# Mutating a helical minibinder against a DUF4258 protein

The target is a DUF4258 domain-containing protein from an unclassified Hyphomicrobium, and the sequence used here may be just one domain of it. The binding site is largely helical, with neighbouring loops and strands completing a surface of mixed hydrophobic and polar character.

Target sequence: MEQTTFKAICELIAQRKVRVSAHAFARCSKRGILTTEVIFGAAVGSPIEDYPDYHVGPAVLVLQYDGTNLPIHALWGLEKGTTEPAVLVTVYRPDRDEWTPDFRTRRR

Starting binder: NEDEDDVEAFFDMLELVLAIDDEEAKRMIIRAERVLQALLNSRDPRERRRLRRQFRRLMRRLLRLVQRIMREQARQ

Backbone model:
């Protein structure tokens, strides 16, 4: 599958062109998720959903694992009309009631 | 306010750590973020003061590491 947004995000992070939104930082702090670990782990993460028409710009939901090997879902994006920086939009720990055991597919 | 200043300093440092791509620097900024989160989530003024000192000490040590690495990279 074509995963253009994820490729762009990974390239931007490798170029040190990354920003963490105030919203994402606040969510990370409340949930005990370190934004540094999310940034450092993004390139080895797995894109699981694409949102090319997300209201603030194209975004991709990425399955990552933090430093304690616990699953997280990170929403990465680009602001509408821009090609940089890569923006960490929000992060959460996936709910087992809403996702399959591998955390890649929504349950019905 | 001091919380906003410390968060801003953290993100400025993250830019430098990303630029040098050094594993020790990455480990140190992860530690610094853990302390910063504890500070931002604390409601106890005494605990907040201690955590802020700890955070700022980690940030100073990290800056010294980053500066050393940058000097080494510039000599090449």
């Amino acid at each position: 599958m074509e995963q253009t947004t994820f490729k762009a995000i990974c390239e931007l992070i490798a170029q040190r062109k990354v920003r963490v939104s105030a919203h994402a930082f606040a969510r990370c702090s409340k949930r005990g998720i370190l934004t540094t670990e999310v940034i450092f782990g993004a390139a080895v993460g797995s894109p699981i959903e694409d949102y090319p028409d997300y209201h603030v710009g194209p975004a991709v939901l990425v399955l990552q694992y933090d430093g304690t090997n616990l699953p997280i879902h990170a929403l990465w994006g680009l602001e509408k009309g821009t090609t940089e920086p890569a923006v960490l939009v929000t992060v959460y720990r996936p709910d087992r009631d809403e996702w399959t055991p591998d955390f890649r597919t929504r349950r019905r | 306010n001091e919380d906003e200043d410390d968060v801003e300093a953290f993100f400025d440092m993250l830019e430098l750590v990303l630029a040098i791509d050094d594993e020790e620097a990455k480990r140190m900024i992860i530690r610094a973020e853990r302390v910063l989160q504890a500070l931002l989530n604390s409601r106890d003024p005494r605990e907040r003061r201690r955590l802020r000192r700890q955070f700022r000490r980690l940030m100073r040590r990290l800056l010294r590491l980053v500066q050393r690495i940058m000097r080494e990279q510039a000599r090449q």

All structures and binding outcomes described here came from computation rather than experiment.

The binder was a 76-residue, three-helix design that faced the target with its first two helices. These covered the target's Phe25 and Phe40, while helix 2 also hydrogen-bonded to the target's Ser29, Ile33, Thr35 and Thr36. Each design below added one binder mutation to the current lead, initially the starting sequence, and was compared with that lead.

## Ile30→Thr

Ile30→Thr gave a predicted loss. On binder helix 2, isoleucine had rested against the target's Glu37 and Phe40. Threonine kept the Glu37 contact and hydrogen-bonded to target Thr36, but no longer reached Phe40. The new bond apparently could not repay the lost hydrophobic packing.

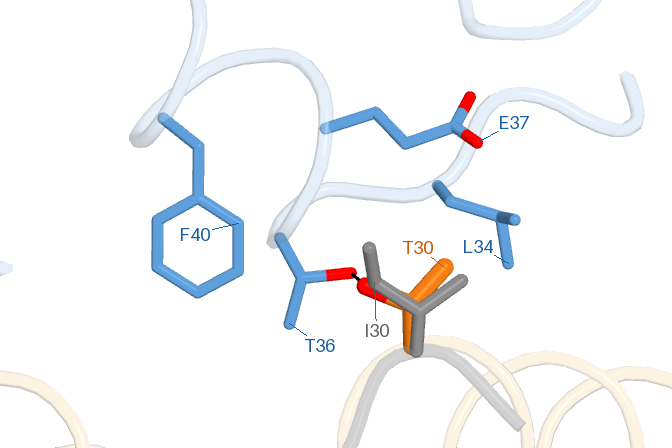
Ile30→Thr beside target Leu34, Thr36, Glu37 and Phe40, with the old side chain in gray, the new one in orange and target residues in blue. Here and below, any dashes link polar atoms that lie close in one sampled model; only those that persist from model to model count as bonds in the text.

## Phe10→Ser

With Phe10→Ser, predicted affinity fell sharply. The phenylalanine, on helix 1, had lain against target Thr36. The serine design could not be placed reliably on the target, so its contacts are unknown, but a small polar group is probably a poor substitute for the ring's broad nonpolar surface.

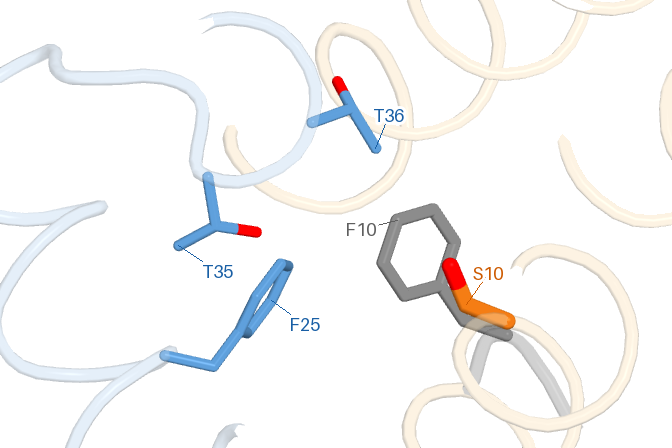
Phe10→Ser with target Phe25, Thr35 and Thr36.

## Ile30→Ala

Ile30→Ala scored far below the current lead. Alanine gave up isoleucine's contacts with target Glu37 and Phe40 and only grazed Leu34 and Thr36. Together with the milder loss for threonine, this suggested that the position needs enough nonpolar bulk to reach Phe40.

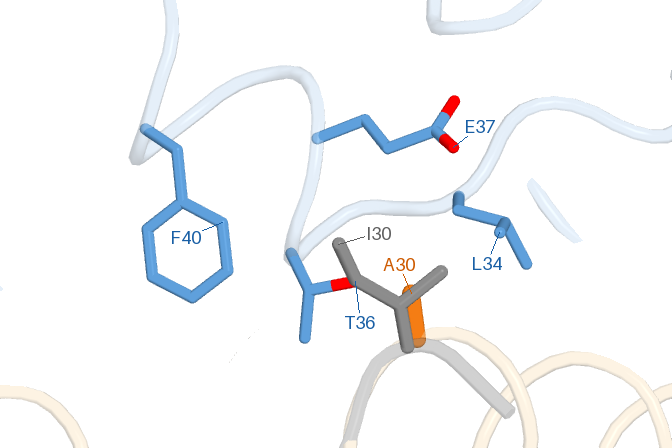
Ile30→Ala with target Leu34, Thr36, Glu37 and Phe40.

## Gln73→Arg

Gln73→Arg produced a predicted gain and became the current lead. Neither residue, near the end of helix 3, made consistent contact with the target, so the interface does not explain the result. A positive charge near a helix's C-terminus can stabilize it, but that is only a possibility here.

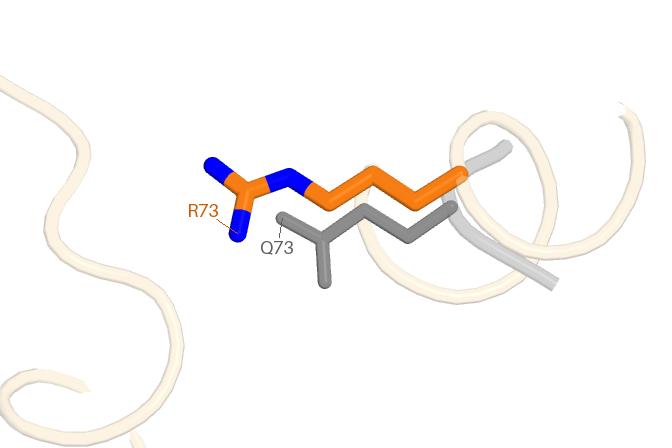
Gln73→Arg, with no target residue near enough to show.

## Ile69→Val

Ile69→Val left predicted affinity essentially unchanged, and the current lead stayed. This helix 3 position had no lasting target contact before or after, consistent with the removal of a methyl group mattering little.

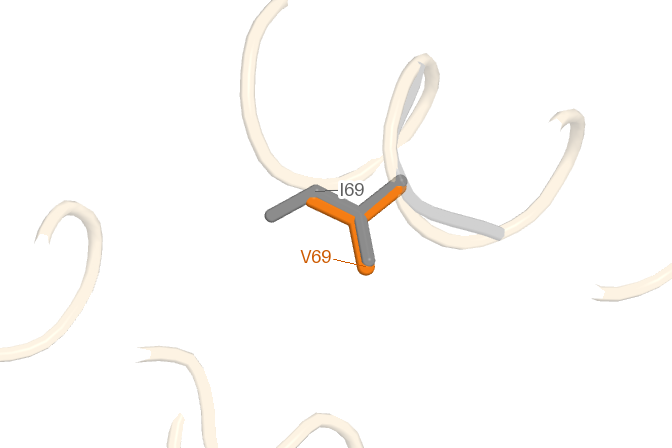
Ile69→Val, with no target residue within drawing range.

## Phe10→Trp

Phe10→Trp brought a large predicted loss. Tryptophan retained the contact with target Thr36 and added Phe25, but binder Leu14 came away from target Phe40. The larger ring may have disturbed how helix 1 sat. With serine also scoring poorly, the space seemed closely matched to phenylalanine.

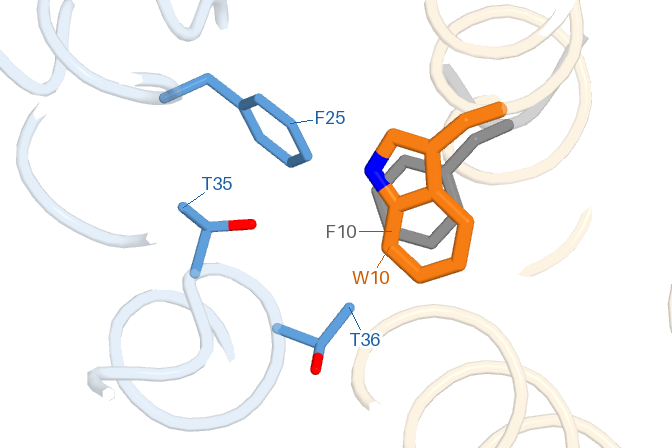
Phe10→Trp with target Phe25, Thr35 and Thr36.

## Val17→Phe

Predicted affinity was much lower with Val17→Phe. Valine, on helix 1, had only brushed target Phe40, whereas phenylalanine settled against it, and binder Asp21 gained a salt bridge to target Arg16. However, binder Leu14 and Leu18 both lost Phe40, and binder Phe10 lost target Thr36. The new ring seemed to displace the existing packing.

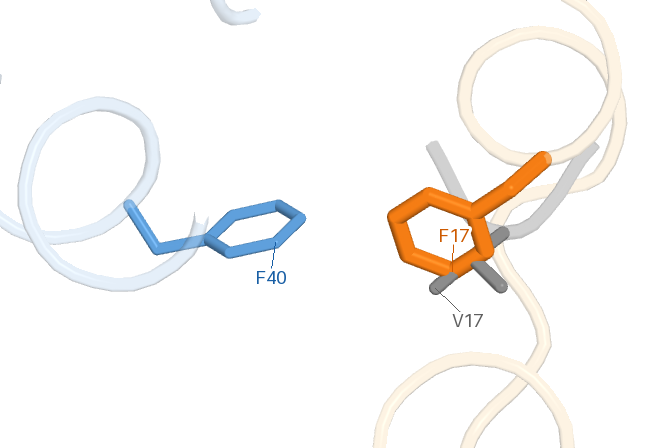
Val17→Phe beside target Phe40.

## Leu18→Tyr

Leu18→Tyr was expected to hurt binding considerably. Leucine, on helix 1, had touched the target's Arg16 and Phe40. Tyrosine kept both and added Ile39, while binder Leu14 picked up target Thr36. These extra contacts do not account for the loss, though a rigid ring may have fitted less comfortably than leucine.

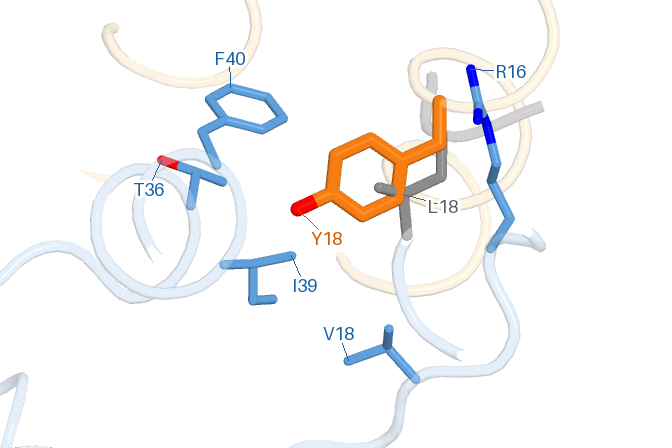
Leu18→Tyr with target Arg16, Val18, Thr36, Ile39 and Phe40.

## Leu18→Phe

Leu18→Phe scored well below the current lead, by a wide margin. The ring extended beyond leucine's partners, target Arg16 and Phe40, to Ile13, Val18 and Ile39, and binder Leu14 again reached target Thr36. Tyrosine's hydroxyl was therefore unlikely to have been the main problem. Aromatic size or shape was the more plausible cause, although the contacts did not reveal it.

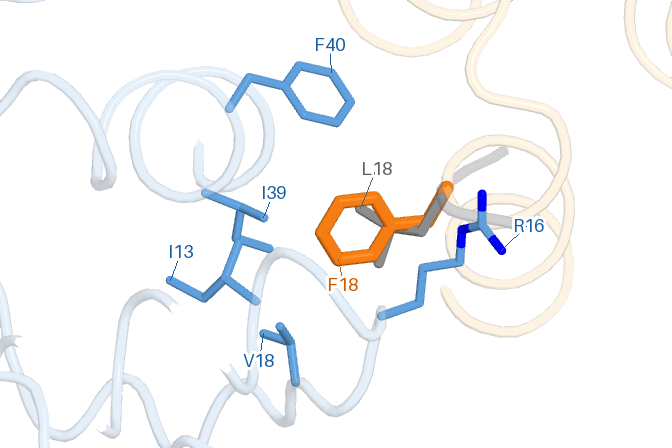
Leu18→Phe with target Ile13, Arg16, Val18, Ile39 and Phe40.

## Glu33→Asp

Predicted affinity decreased steeply with Glu33→Asp. From helix 2, glutamate had leaned on target Leu34 and Thr35 and hydrogen-bonded to both the backbone and side chains of Thr35 and Thr36. These threonines begin a target helix, where exposed backbone NH groups welcome a carboxylate. The aspartate design had no dependable bound model. With the same charge but one methylene fewer, it probably could not reach that site.

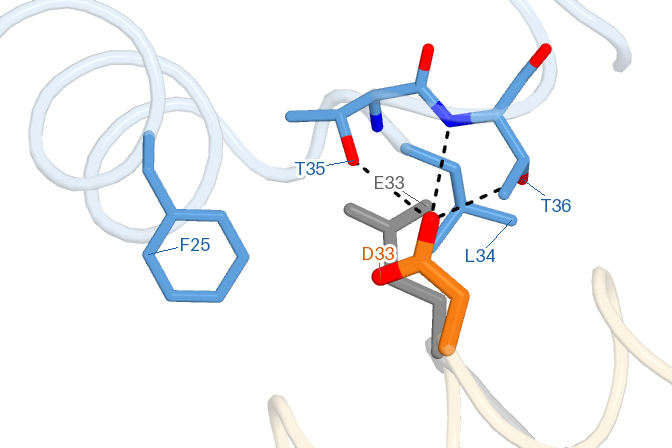
Glu33→Asp with target Phe25, Leu34, Thr35 and Thr36.

## Gln37→Met

Gln37→Met lowered predicted affinity. The glutamine, on helix 2, had contacted target Ser29 and hydrogen-bonded to the backbone of target Ile33. Methionine lay against the target's Phe25, Cys28 and Ser29 but lost that bond, and binder Leu14 lost target Phe40. An amide able to satisfy the loop backbone appeared more useful than added hydrophobic surface.

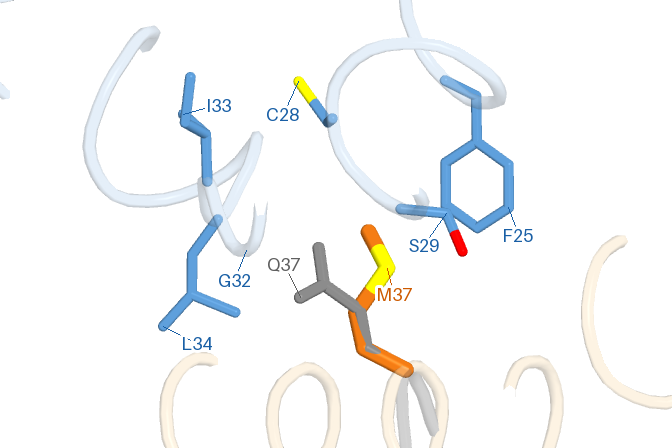
Gln37→Met with target Phe25, Cys28, Ser29, Gly32, Ile33 and Leu34.

## Lys26→Leu

A large predicted loss followed Lys26→Leu. Both residues touched target Phe40 from helix 2, but with leucine, binder Leu14 and Ile29 lost that ring and binder Phe10 lost target Thr36. A new salt bridge between binder Asp21 and target Arg16 did not compensate. Lysine's slender, flexible chain may have left room for its neighbours that branched leucine did not.

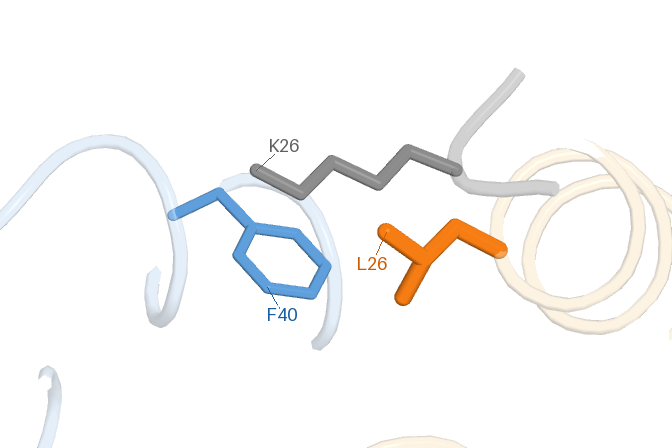
Lys26→Leu beside target Phe40.

## Lys26→Gln

Lys26→Gln scored below the current lead, though less severely than leucine. Glutamine still touched target Phe40, so the contacts offered no clear explanation. It may have preserved some of lysine's flexibility while lacking its length and positive charge, which can interact favorably with an aromatic ring.

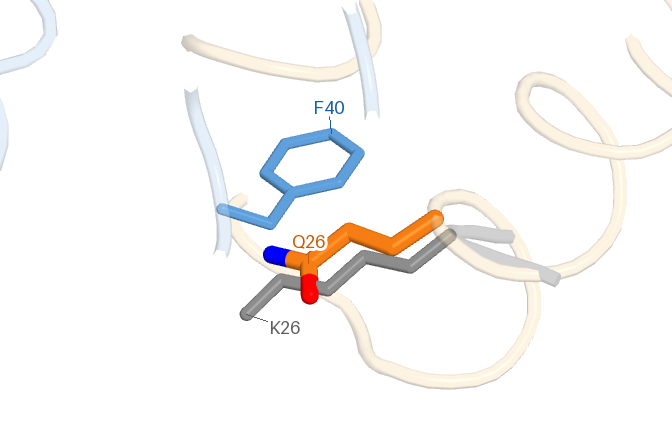
Lys26→Gln beside target Phe40.

## Glu15→Gln

Predicted affinity increased with Glu15→Gln, and this design became the current lead, retaining Arg73. Glutamate, on helix 1, had made no persistent target contact. Glutamine hydrogen-bonded to the backbone of Val18 in a target strand. Its amide can donate a hydrogen bond, which a charged carboxylate cannot, and that plausibly explained the gain.

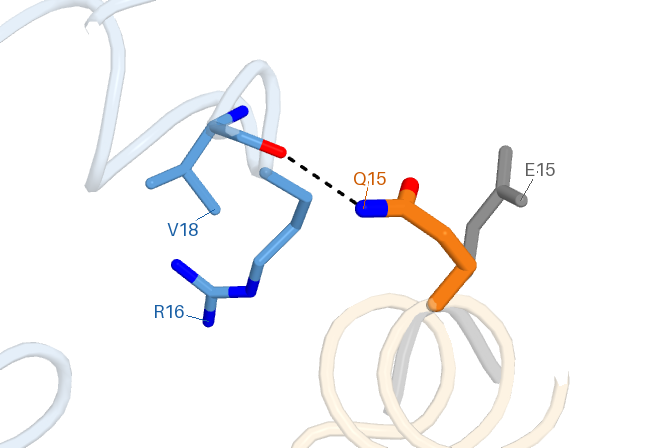
Glu15→Gln with target Arg16 and Val18.

## Phe10→Trp, with Gln15 present

On the new background, Phe10→Trp scored far below the current lead. Tryptophan again added target Phe25 to the Thr36 contact, and binder Glu33 and Leu36 also met Phe25. This time it was binder Leu18 that lost target Phe40. In both backgrounds, the bigger ring seemed to loosen helix 1's hold on Phe40.

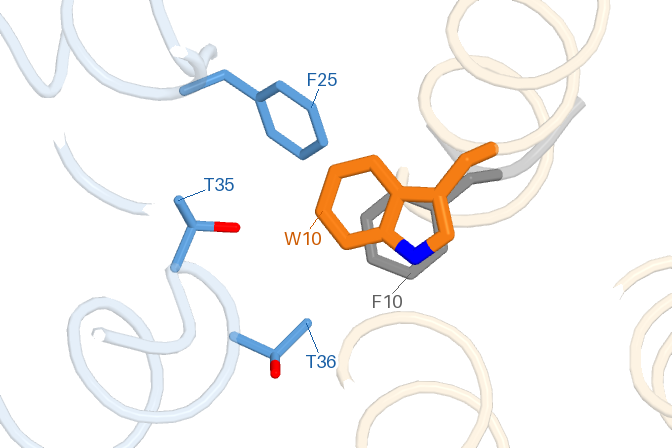
Phe10→Trp with target Phe25, Thr35 and Thr36.

## Lys26→Val

Lys26→Val was expected to hurt binding badly. Valine still touched target Phe40, but binder Ile29 and Ile30 no longer did, and binder Phe10 shifted from target Thr36 to Phe25. Binder Arg34 gained a salt bridge to target Glu37, and binder Gln37 met target Leu34, without rescuing the design. As with leucine, a shorter, branched residue appeared to unsettle the packing around Phe40.

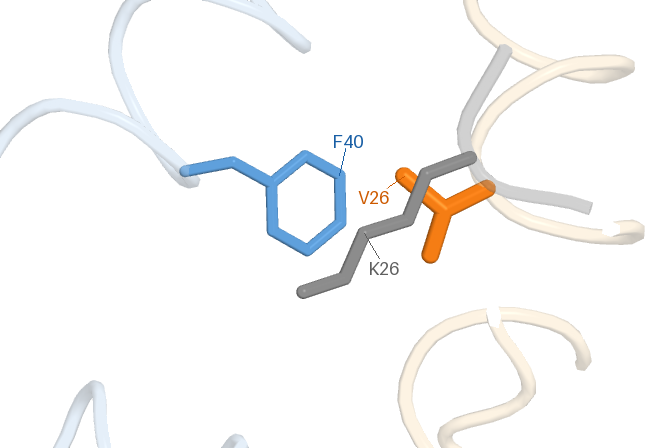
Lys26→Val beside target Phe40.

## The final design

The best design combined Gln73→Arg and Glu15→Gln. Its predicted affinity was much higher than that of the starting binder, and its interface was modelled with confidence.

Final binder: NEDEDDVEAFFDMLQLVLAIDDEEAKRMIIRAERVLQALLNSRDPRERRRLRRQFRRLMRRLLRLVQRIMRERARQ

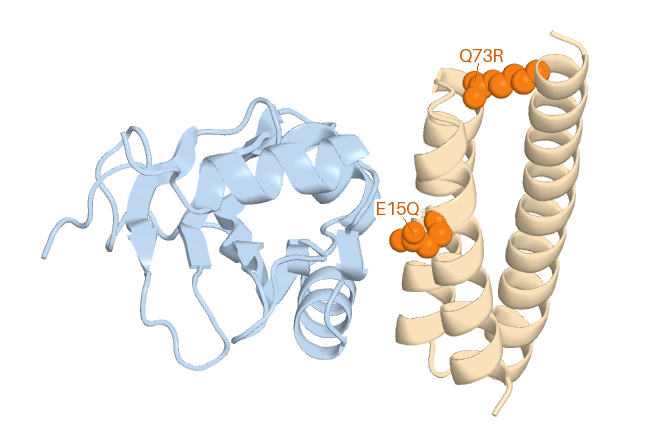
The final complex, with the target in pale blue, the binder in pale orange and the mutated side chains, Gln15 and Arg73, as orange spheres.

## What this target wants from a binder

The predictions favored a closely fitted group of side chains around target Phe40, supplied by binder Leu14, Leu18, Lys26, Ile29 and Ile30. Position 18 preferred leucine to aromatics, position 26 preferred long, flexible lysine, and position 30 needed isoleucine's nonpolar bulk. Against target Thr36, binder position 10 did best with phenylalanine. Binder Val7, Phe11 and Leu40 covered target Phe25, although, like Leu14 and Ile29, they were never mutated.

The favored polar residues all reached the target's backbone: binder Glu33 at Thr35 and Thr36, binder Gln37 at Ile33, and binder Gln15 at Val18. Away from the interface, arginine was preferred at binder position 73 for reasons that remained unclear.

The models argued against shortening Glu33, replacing Gln37's amide with a hydrophobic group, shrinking residues 10 or 30, putting branched hydrophobes at 26, or introducing larger rings at 10, 17 or 18. Extra contacts often accompanied lower predicted affinity, so a new one looked most worthwhile when it left the packing on target Phe40 and the backbone hydrogen bonds intact.